# Antibody Fv variants against a bacterial DUF433 domain-containing protein

The target is a DUF433 domain-containing protein from bacteria.

Target sequence: MKQKLVSISTDVLGGTPVFSGTRVPVQTFIEYIEGGHSIDDFLEGFPTVKRERLVAFLEEAKKRMTSRAA

Starting Fv: VH: QVQLQQSGPRLVRPSQTLSLTCAISGDSVNKRYVSWSWIRQSPSRGLEWLGRTEYVDGWTNDYAVSVKSRITVNPDTSRNQFTLQLNSVTPEDTALYYCARDSLRSPYFAIWGQGTLVTVSS VL: QSALTQPASVSGSPGQSITISCTGTSSDVGDLKLLSWYQQHPDKAPKVLLYENKPAHSGVSSRFSGSKSGNTASLTISGLQAEDQADYHCSSLDDDLLDVFGGGTKLTVL

A model of the two together, with the target as the first chain:
Amino acid sequence: MKQKLVSISTDVLGGTPVFSGTRVPVQTFIEYIEGGHSIDDFLEGFPTVKRERLVAFLEEAKKRMTSRAA
Amino acid sequence: QVQLQQSGPRLVRPSQTLSLTCAISGDSVNKRYVSWSWIRQSPSRGLEWLGRTEYVDGWTNDYAVSVKSRITVNPDTSRNQFTLQLNSVTPEDTALYYCARDSLRSPYFAIWGQGTLVTVSS
Amino acid sequence: QSALTQPASVSGSPGQSITISCTGTSSDVGDLKLLSWYQQHPDKAPKVLLYENKPAHSGVSSRFSGSKSGNTASLTISGLQAEDQADYHCSSLDDDLLDVFGGGTKLTVL
């Protein structure tokens, strides 16, 4: 079953995008990586984000950033 | 060790504002990724989450739909506490009120205050 | 009326296993996001037992276990003991990521 990877709610963190099914901001993951932490460090710190979801998020980001205009 | 100590009046008249305070020791109210909630309990409705305040990249609040028009939860960093204000109370707001702590890291209510029974009556 | 439905009461004898259900009755809570279970003895605040079907801390007895299938979660207590007599509450997030509690279940140990 395909599920959305990120959700936005006006009642959570002022509408900040979060990983679906969690209250963990996508931006928190980005800050971890920018700060030199591993994916494993992030998943240990925020265990409600599952590896499968995080990998799917990264694959979608890769697809969008590496796609060429027709 | 984190502890939560509640205070506030135990009797409130209808149409007034219910105000409760939760003092925090062993942690900071503005600790990043930590959430501070109010939860109440009555025989007719069981446990009912009311709202939270949370600091991540600034302060945000979330409120239950049932009380959203009447509730405010405020942090106070200078006194290291957070408060509940519930406006325009009726007897249906009579309940045992708890403050509780969770976090984005451990998203369950692991630490609770001692509870404050608030009666709304003439 | 809670969107998470629990039986009002269950009972069992010492040494038996019992199960308490928690069902999301609407699409908003049907996937039981960030499911937690709490134990509450009389005149005490609730204490967390499980989150996402795992012990919330090292002090939680291995007699407590959780499972989830479809829109229903189950808390199972094996080897029932007198001190297990308490109220039990489930909790999850709705689709707007607001917390929801079940109506609670009173467990009587016979």

All structures and binding outcomes described here are computed predictions, and none has been measured.

## The loops around target Arg23

Round 1 combines H:E54P in CDR-H2 with H:S103Y in CDR-H3 (H: and L: mark the binder's heavy and light chains, each numbered sequentially). The pair is predicted to destabilize the complex, so the starting Fv remains the working design. H:Glu54 originally forms a salt bridge with target Arg23, which H:Ser103 only grazes. The variant cannot be placed reliably, and the lost charge, the rigid proline or the bulky tyrosine could each be responsible.

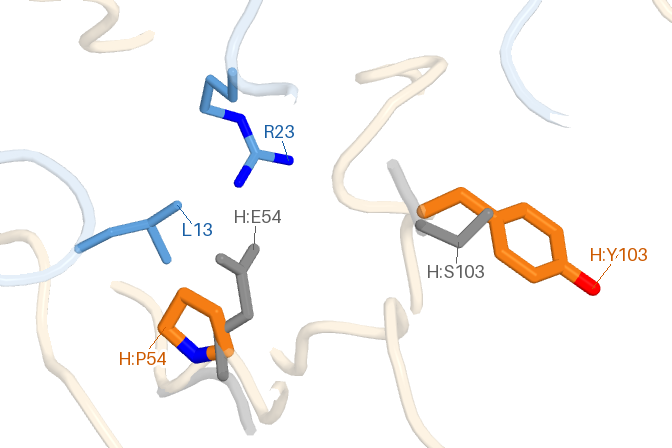
H:E54P and H:S103Y overlaid on the earlier pose, with old side chains gray, new ones orange, and target Leu13 and Arg23 blue. Only one of the repeated predictions is pictured each time, with dashes for its possible hydrogen bonds; the text follows the consensus of the predictions, so the two can differ.

In round 2, H:Y33H in CDR-H1 and L:L97D in CDR-L3 together come out behind in the prediction. H:Tyr33 rests on target Thr28 and Phe46, while L:Leu97 covers target Val12, Thr22 and Arg23. Both replacements offer less nonpolar surface, a plausible cost, but the variant's pose is uncertain and their effects cannot be separated.

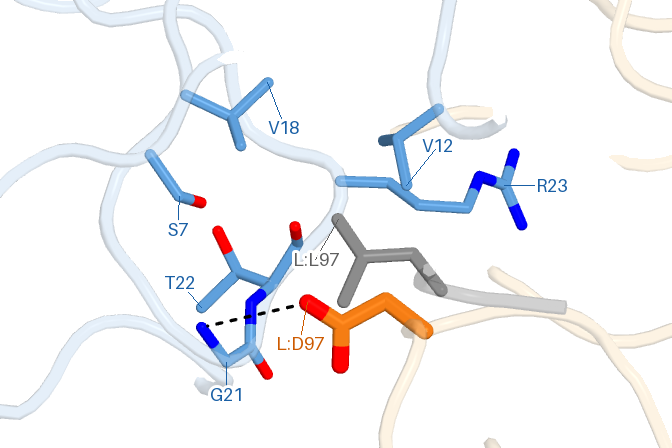
L:L97D beside target Val12, Gly21, Thr22 and Arg23.

Round 3 makes the CDR-H3 substitution H:D102E, which is predicted to be harmful. H:Asp102 forms a salt bridge with target Arg23, and no dependable arrangement emerges for glutamate. Since the charge is unchanged, the extra methylene group may be difficult to accommodate.

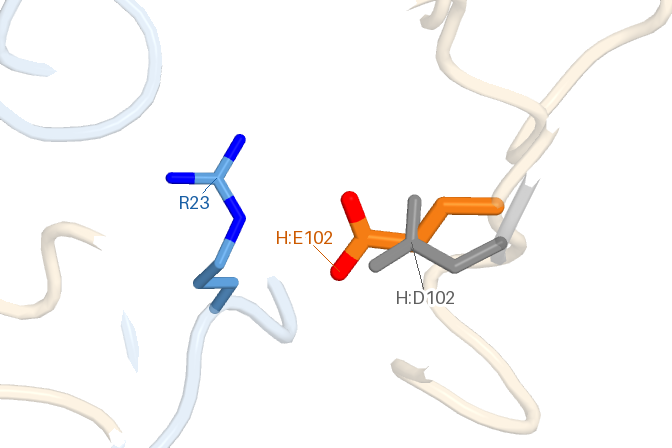
H:D102E beside target Arg23.

## CDR-H2 and the light-chain loops

Round 4 introduces H:D57Y in CDR-H2 and is predicted to stabilize the complex greatly. The aspartate hydrogen-bonds to target Gln27 but sits close to the negative charge of target Glu31. Tyrosine instead lies against target Pro25, Gln27 and Glu31, with hydrogen bonds to Glu31 and to the side chain and backbone of target Thr28. Nearby, H:Tyr33 gains a hydrogen bond to that threonine. Replacing charge repulsion with a well-packed ring probably explains the gain, and H:Tyr57 enters the working design.

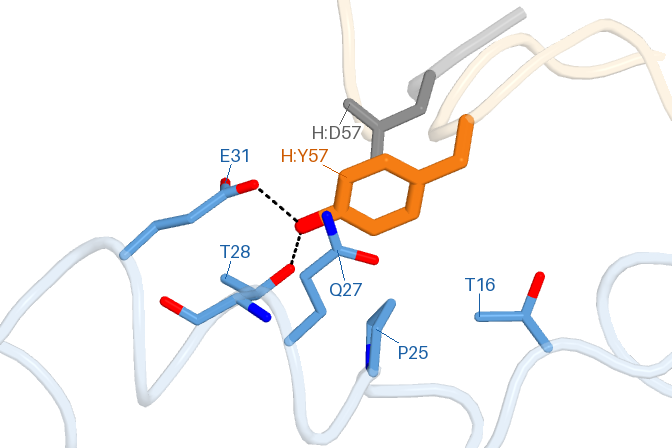
H:D57Y among target Pro25, Gln27, Thr28 and Glu31.

With L:L34Y in CDR-L1 and L:D96K in CDR-L3, round 5 comes out ahead in the prediction. L:Tyr34 keeps the leucine's contact with target Thr48 and adds a hydrogen bond to the backbone of target Gly21. L:Lys96 rests against target Asp11, where the aspartate had brought two negative charges together. Either change could account for the benefit, and both are carried forward.

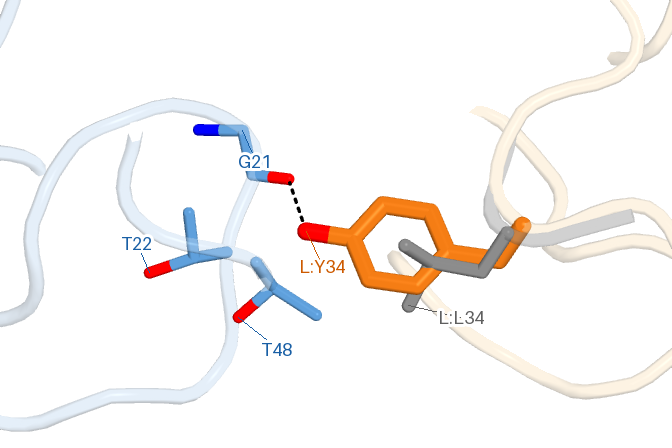
L:L34Y with target Gly21, Thr22 and Thr48.

Round 6, H:Y57F, is predicted to be harmless but no improvement, so the working design keeps tyrosine. Phenylalanine gives up the hydrogen bonds to target Thr28 and Glu31 while lying against target Thr16, Pro25 and Gln27. This suggests that the advantage over aspartate owes more to ring packing and removal of the charge than to the hydroxyl.

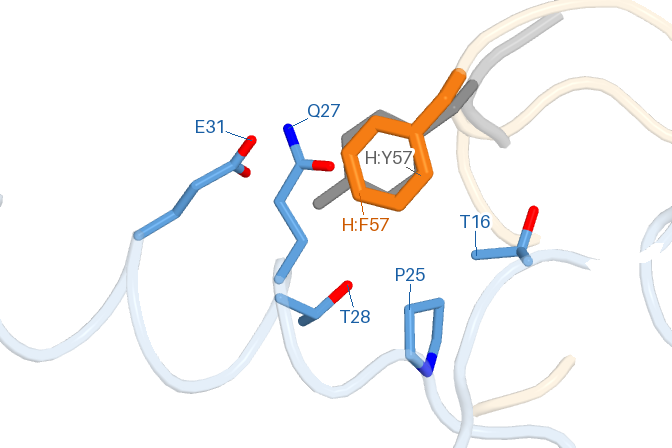
H:Y57F near target Thr16, Pro25, Gln27, Thr28 and Glu31.

## CDR-H1 and CDR-H3 near target Glu31 and Phe46

In round 7, H:R105V in CDR-H3 is predicted to be very harmful. The arginine leans on target Phe46 and hydrogen-bonds to target Tyr32, whereas valine retains only the Phe46 contact. A salt bridge appearing between framework H:Lys68 and target Asp11 does not compensate. Arginine's reach and charged tip seem to supply something that a short hydrophobic group cannot.

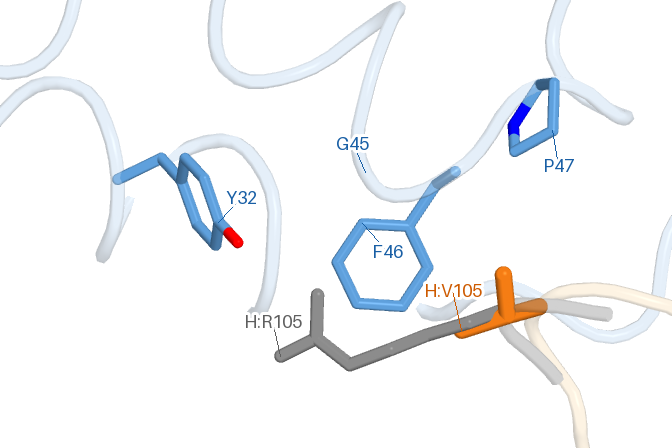
H:R105V with target Tyr32, Gly45, Phe46 and Pro47.

Round 8 places H:R32L in CDR-H1 and comes out far behind in the prediction. The arginine's salt bridge with target Glu31 disappears, and leucine finds no lasting contact. H:Tyr33 also loses its hydrogen bond to target Thr28, and L:Lys96 leaves target Asp11. The charge pair may therefore help to seat the Fv against this target helix.

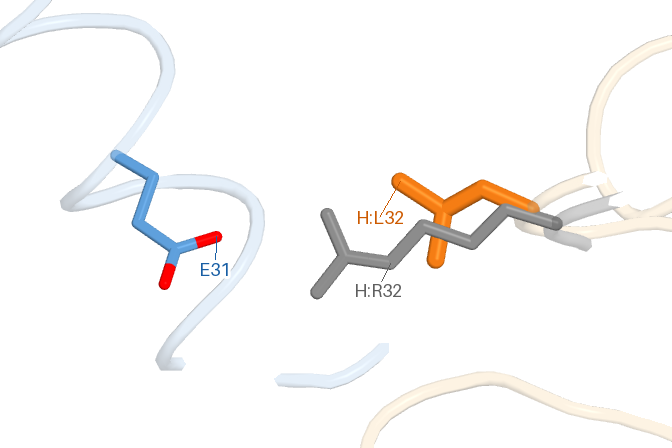
H:R32L opposite target Glu31.

The round 9 substitution, H:L104T in CDR-H3, is predicted to destabilize the complex. Leucine presses against target Arg23 and Phe46, but the smaller, more polar threonine only brushes target Phe46 and Thr48. H:Arg105 also loses its bond to target Tyr32, although reduced hydrophobic packing is the likelier cause.

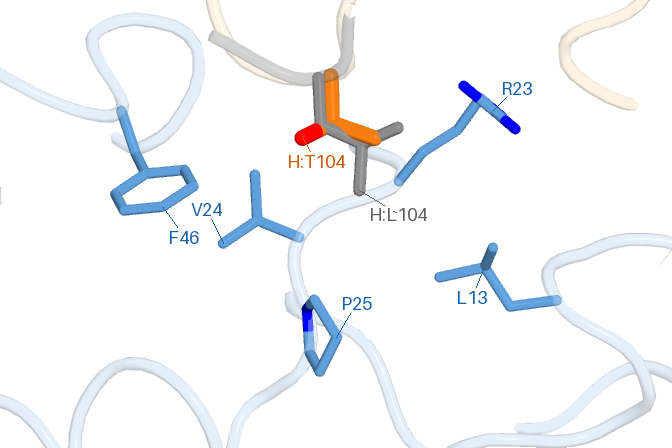
H:L104T among target Leu13, Arg23, Val24 and Phe46.

Round 10 tests H:S35R in CDR-H1, which is predicted to be severely harmful. The serine makes only glancing contact with target Arg23, and the variant has no trustworthy pose to inspect. A long, positive side chain so near a target arginine could cause both crowding and repulsion.

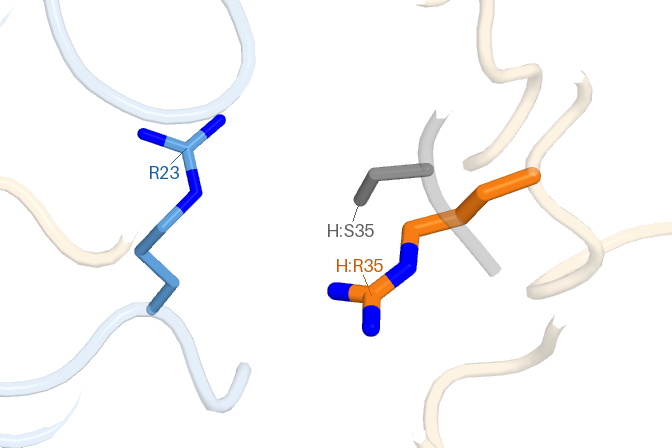
H:S35R next to target Arg23.

In round 11, H:R32Y is predicted to destabilize the complex substantially. Tyrosine cannot reproduce the arginine's salt bridge with target Glu31, and its own contacts remain unresolved because the pose is uncertain. With leucine and tyrosine both faring poorly, positive charge appears more valuable here than bulk.

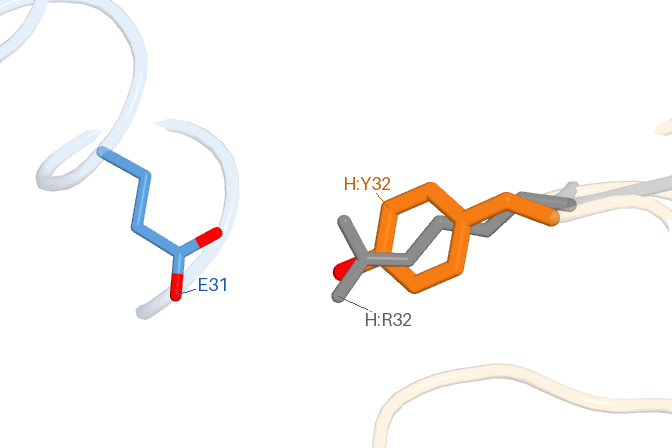
H:R32Y opposite target Glu31.

Round 12 pairs H:V56I in CDR-H2 with H:R105Y, and the variant comes out far behind in the prediction. H:Ile56 settles on target Leu13, which valine scarcely reaches. H:Tyr105 lies against target Gly45 and Phe46 but lacks the arginine's charge and its hydrogen bond to target Tyr32. Neighboring CDR-H3 residues gain packing, while L:Lys96 loses target Asp11. Removal of the arginine is a plausible cause given round 7, though H:V56I may contribute.

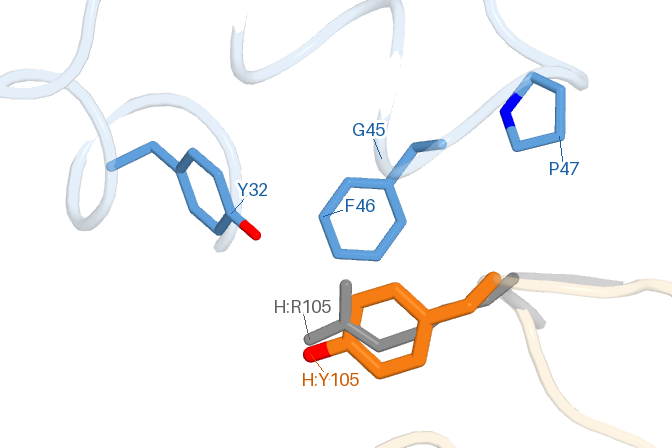
H:R105Y with target Tyr32, Gly45, Phe46 and Pro47.

Together, H:R32N and H:Y57I in round 13 are predicted to be very harmful. H:Asn32 makes no persistent contact in place of the salt bridge to target Glu31. H:Ile57 still meets target Pro25 and Gln27 but drops the tyrosine's contacts with target Thr28 and Glu31. Losing H:Arg32 is already costly alone, so this round says little about isoleucine at H:57.

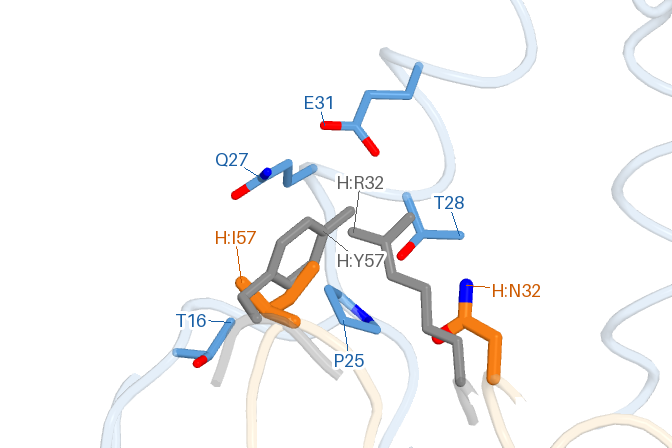
H:Y57I and H:R32N near target Pro25, Gln27, Thr28 and Glu31.

Round 14 brings H:Y33I to CDR-H1 and is predicted to destabilize the complex markedly. Tyrosine spans target Thr28 and Phe46 and hydrogen-bonds to the threonine, whereas isoleucine hardly reaches Phe46. Contacts from H:Pro107 to target Thr48 and from L:Lys96 to target Asp11 also lapse. Hydrophobicity alone seems insufficient without the tyrosine's length, ring or hydroxyl.

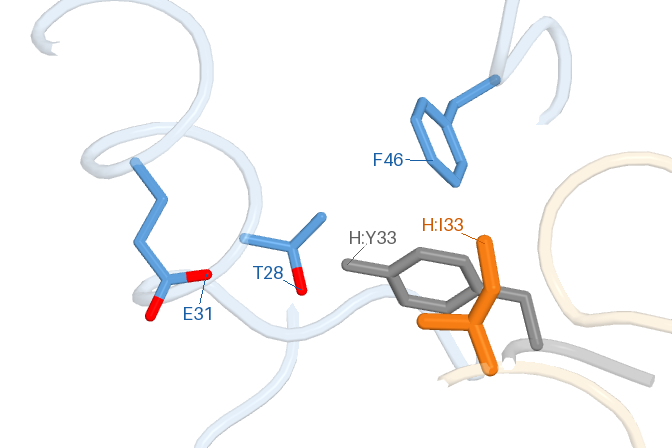
H:Y33I with target Thr28, Glu31 and Phe46.

## CDR-H3 and the adjoining light chain

Round 15 combines H:L104I with the framework substitution L:Y51T and comes out about level in the prediction, so neither is adopted. H:Ile104 keeps the leucine's contacts with target Arg23 and Phe46 and adds target Leu13 and Val24. L:Thr51 loses the tyrosine's faint contact with target Thr48, and H:Arg105 releases target Tyr32. The two substitutions could each be neutral or could offset one another.

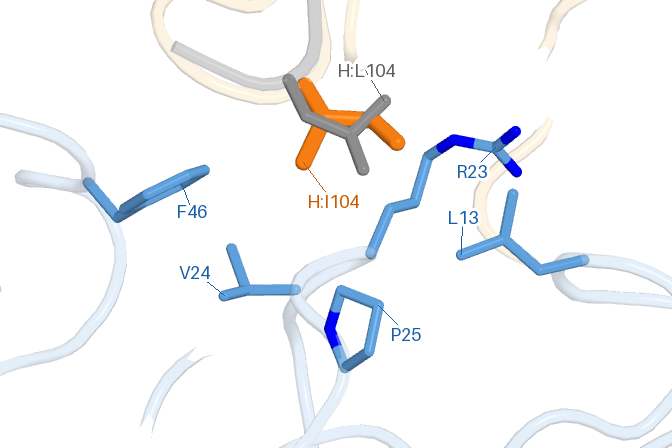
H:L104I among target Leu13, Arg23, Val24 and Phe46.

In round 16, H:R105F is predicted to be highly harmful. Phenylalanine preserves contact with target Phe46 but cannot hydrogen-bond to target Tyr32. Surrounding contacts shift as well: H:Tyr33 leaves target Phe46, H:Pro107 leaves target Thr48, and L:Tyr34 moves its backbone hydrogen bond from target Gly21 to Arg23. Like valine, an aromatic ring appears unable to stand in for a flexible, charged side chain.

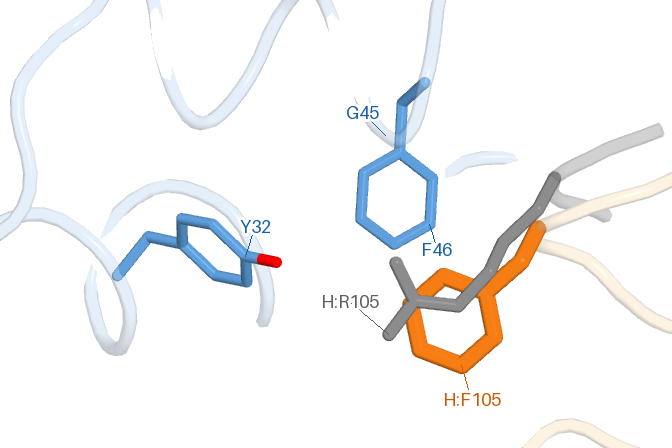
H:R105F beside target Tyr32, Gly45 and Phe46.

Round 17, joining H:R105Y with L:Y34N, comes out behind in the prediction. H:Tyr105 exchanges the arginine's contacts with target Tyr32 and Phe46 for marginal ones with target Gly45 and Pro47. L:Asn34 loses the bond to the target Gly21 backbone and only skims target Thr48. H:Pro107 and L:Tyr51 gain packing against target Pro47, but the contacts do not clearly explain why the penalty is milder than in round 12.

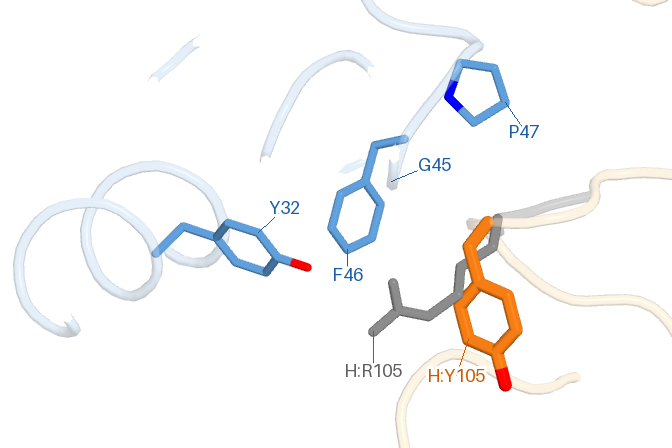
H:R105Y near target Tyr32, Gly45, Phe46 and Pro47.

Round 18 makes H:L104I alone, which is predicted to be helpful and joins the working design. Where leucine contacts target Arg23 and Phe46, isoleucine nestles against target Leu13, Arg23 and Val24. Branching closer to the backbone may fit this patch better. H:Arg105 switches its hydrogen bond from target Tyr32 to the backbone of target Gly45, so the Tyr32 bond itself appears dispensable. The comparison with round 15 suggests that L:Y51T cancels the benefit there.

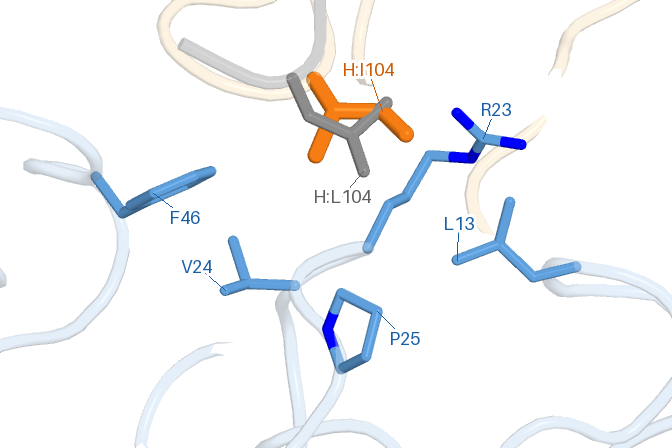
H:L104I with target Leu13, Arg23, Val24, Pro25 and Phe46.

## The interface as a whole

The highest-ranked design carries H:D57Y, H:L104I, L:L34Y and L:D96K. It comes out far ahead of the starting Fv in the prediction, and its interface is modelled with confidence.

Final Fv: VH: QVQLQQSGPRLVRPSQTLSLTCAISGDSVNKRYVSWSWIRQSPSRGLEWLGRTEYVYGWTNDYAVSVKSRITVNPDTSRNQFTLQLNSVTPEDTALYYCARDSIRSPYFAIWGQGTLVTVSS VL: QSALTQPASVSGSPGQSITISCTGTSSDVGDLKYLSWYQQHPDKAPKVLLYENKPAHSGVSSRFSGSKSGNTASLTISGLQAEDQADYHCSSLDDKLLDVFGGGTKLTVL

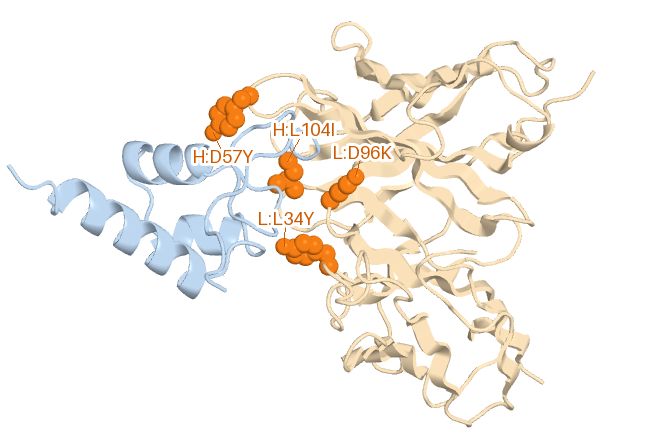
The final complex, with the target pale blue, the binder pale orange and side chains that differ from the start shown as orange spheres.

Along the target helix bearing Thr28 and Glu31, the predictions favor arginine at H:32 for a salt bridge, tyrosine at H:33 to span target Thr28 and Phe46, and an uncharged ring, either tyrosine or phenylalanine, at H:57. At H:105 they favor arginine, which can lie on target Phe46 while donating a hydrogen bond nearby.

Around target Arg23, they favor a hydrophobic side chain at H:104, with isoleucine ahead of leucine and threonine behind both, and aspartate over glutamate at H:102. Support for H:Glu54, L:Tyr34, L:Lys96 and L:Leu97 is less direct because it rests on paired substitutions. L:Tyr51 also seems worth keeping despite its slight contact.

The predictions argue against an acidic residue at H:57 beside target Glu31, and possibly at L:96 beside target Asp11. They also disfavor a bulky positive residue at H:35 near target Arg23, and every tested exchange of H:Arg32 or H:Arg105 for a neutral side chain.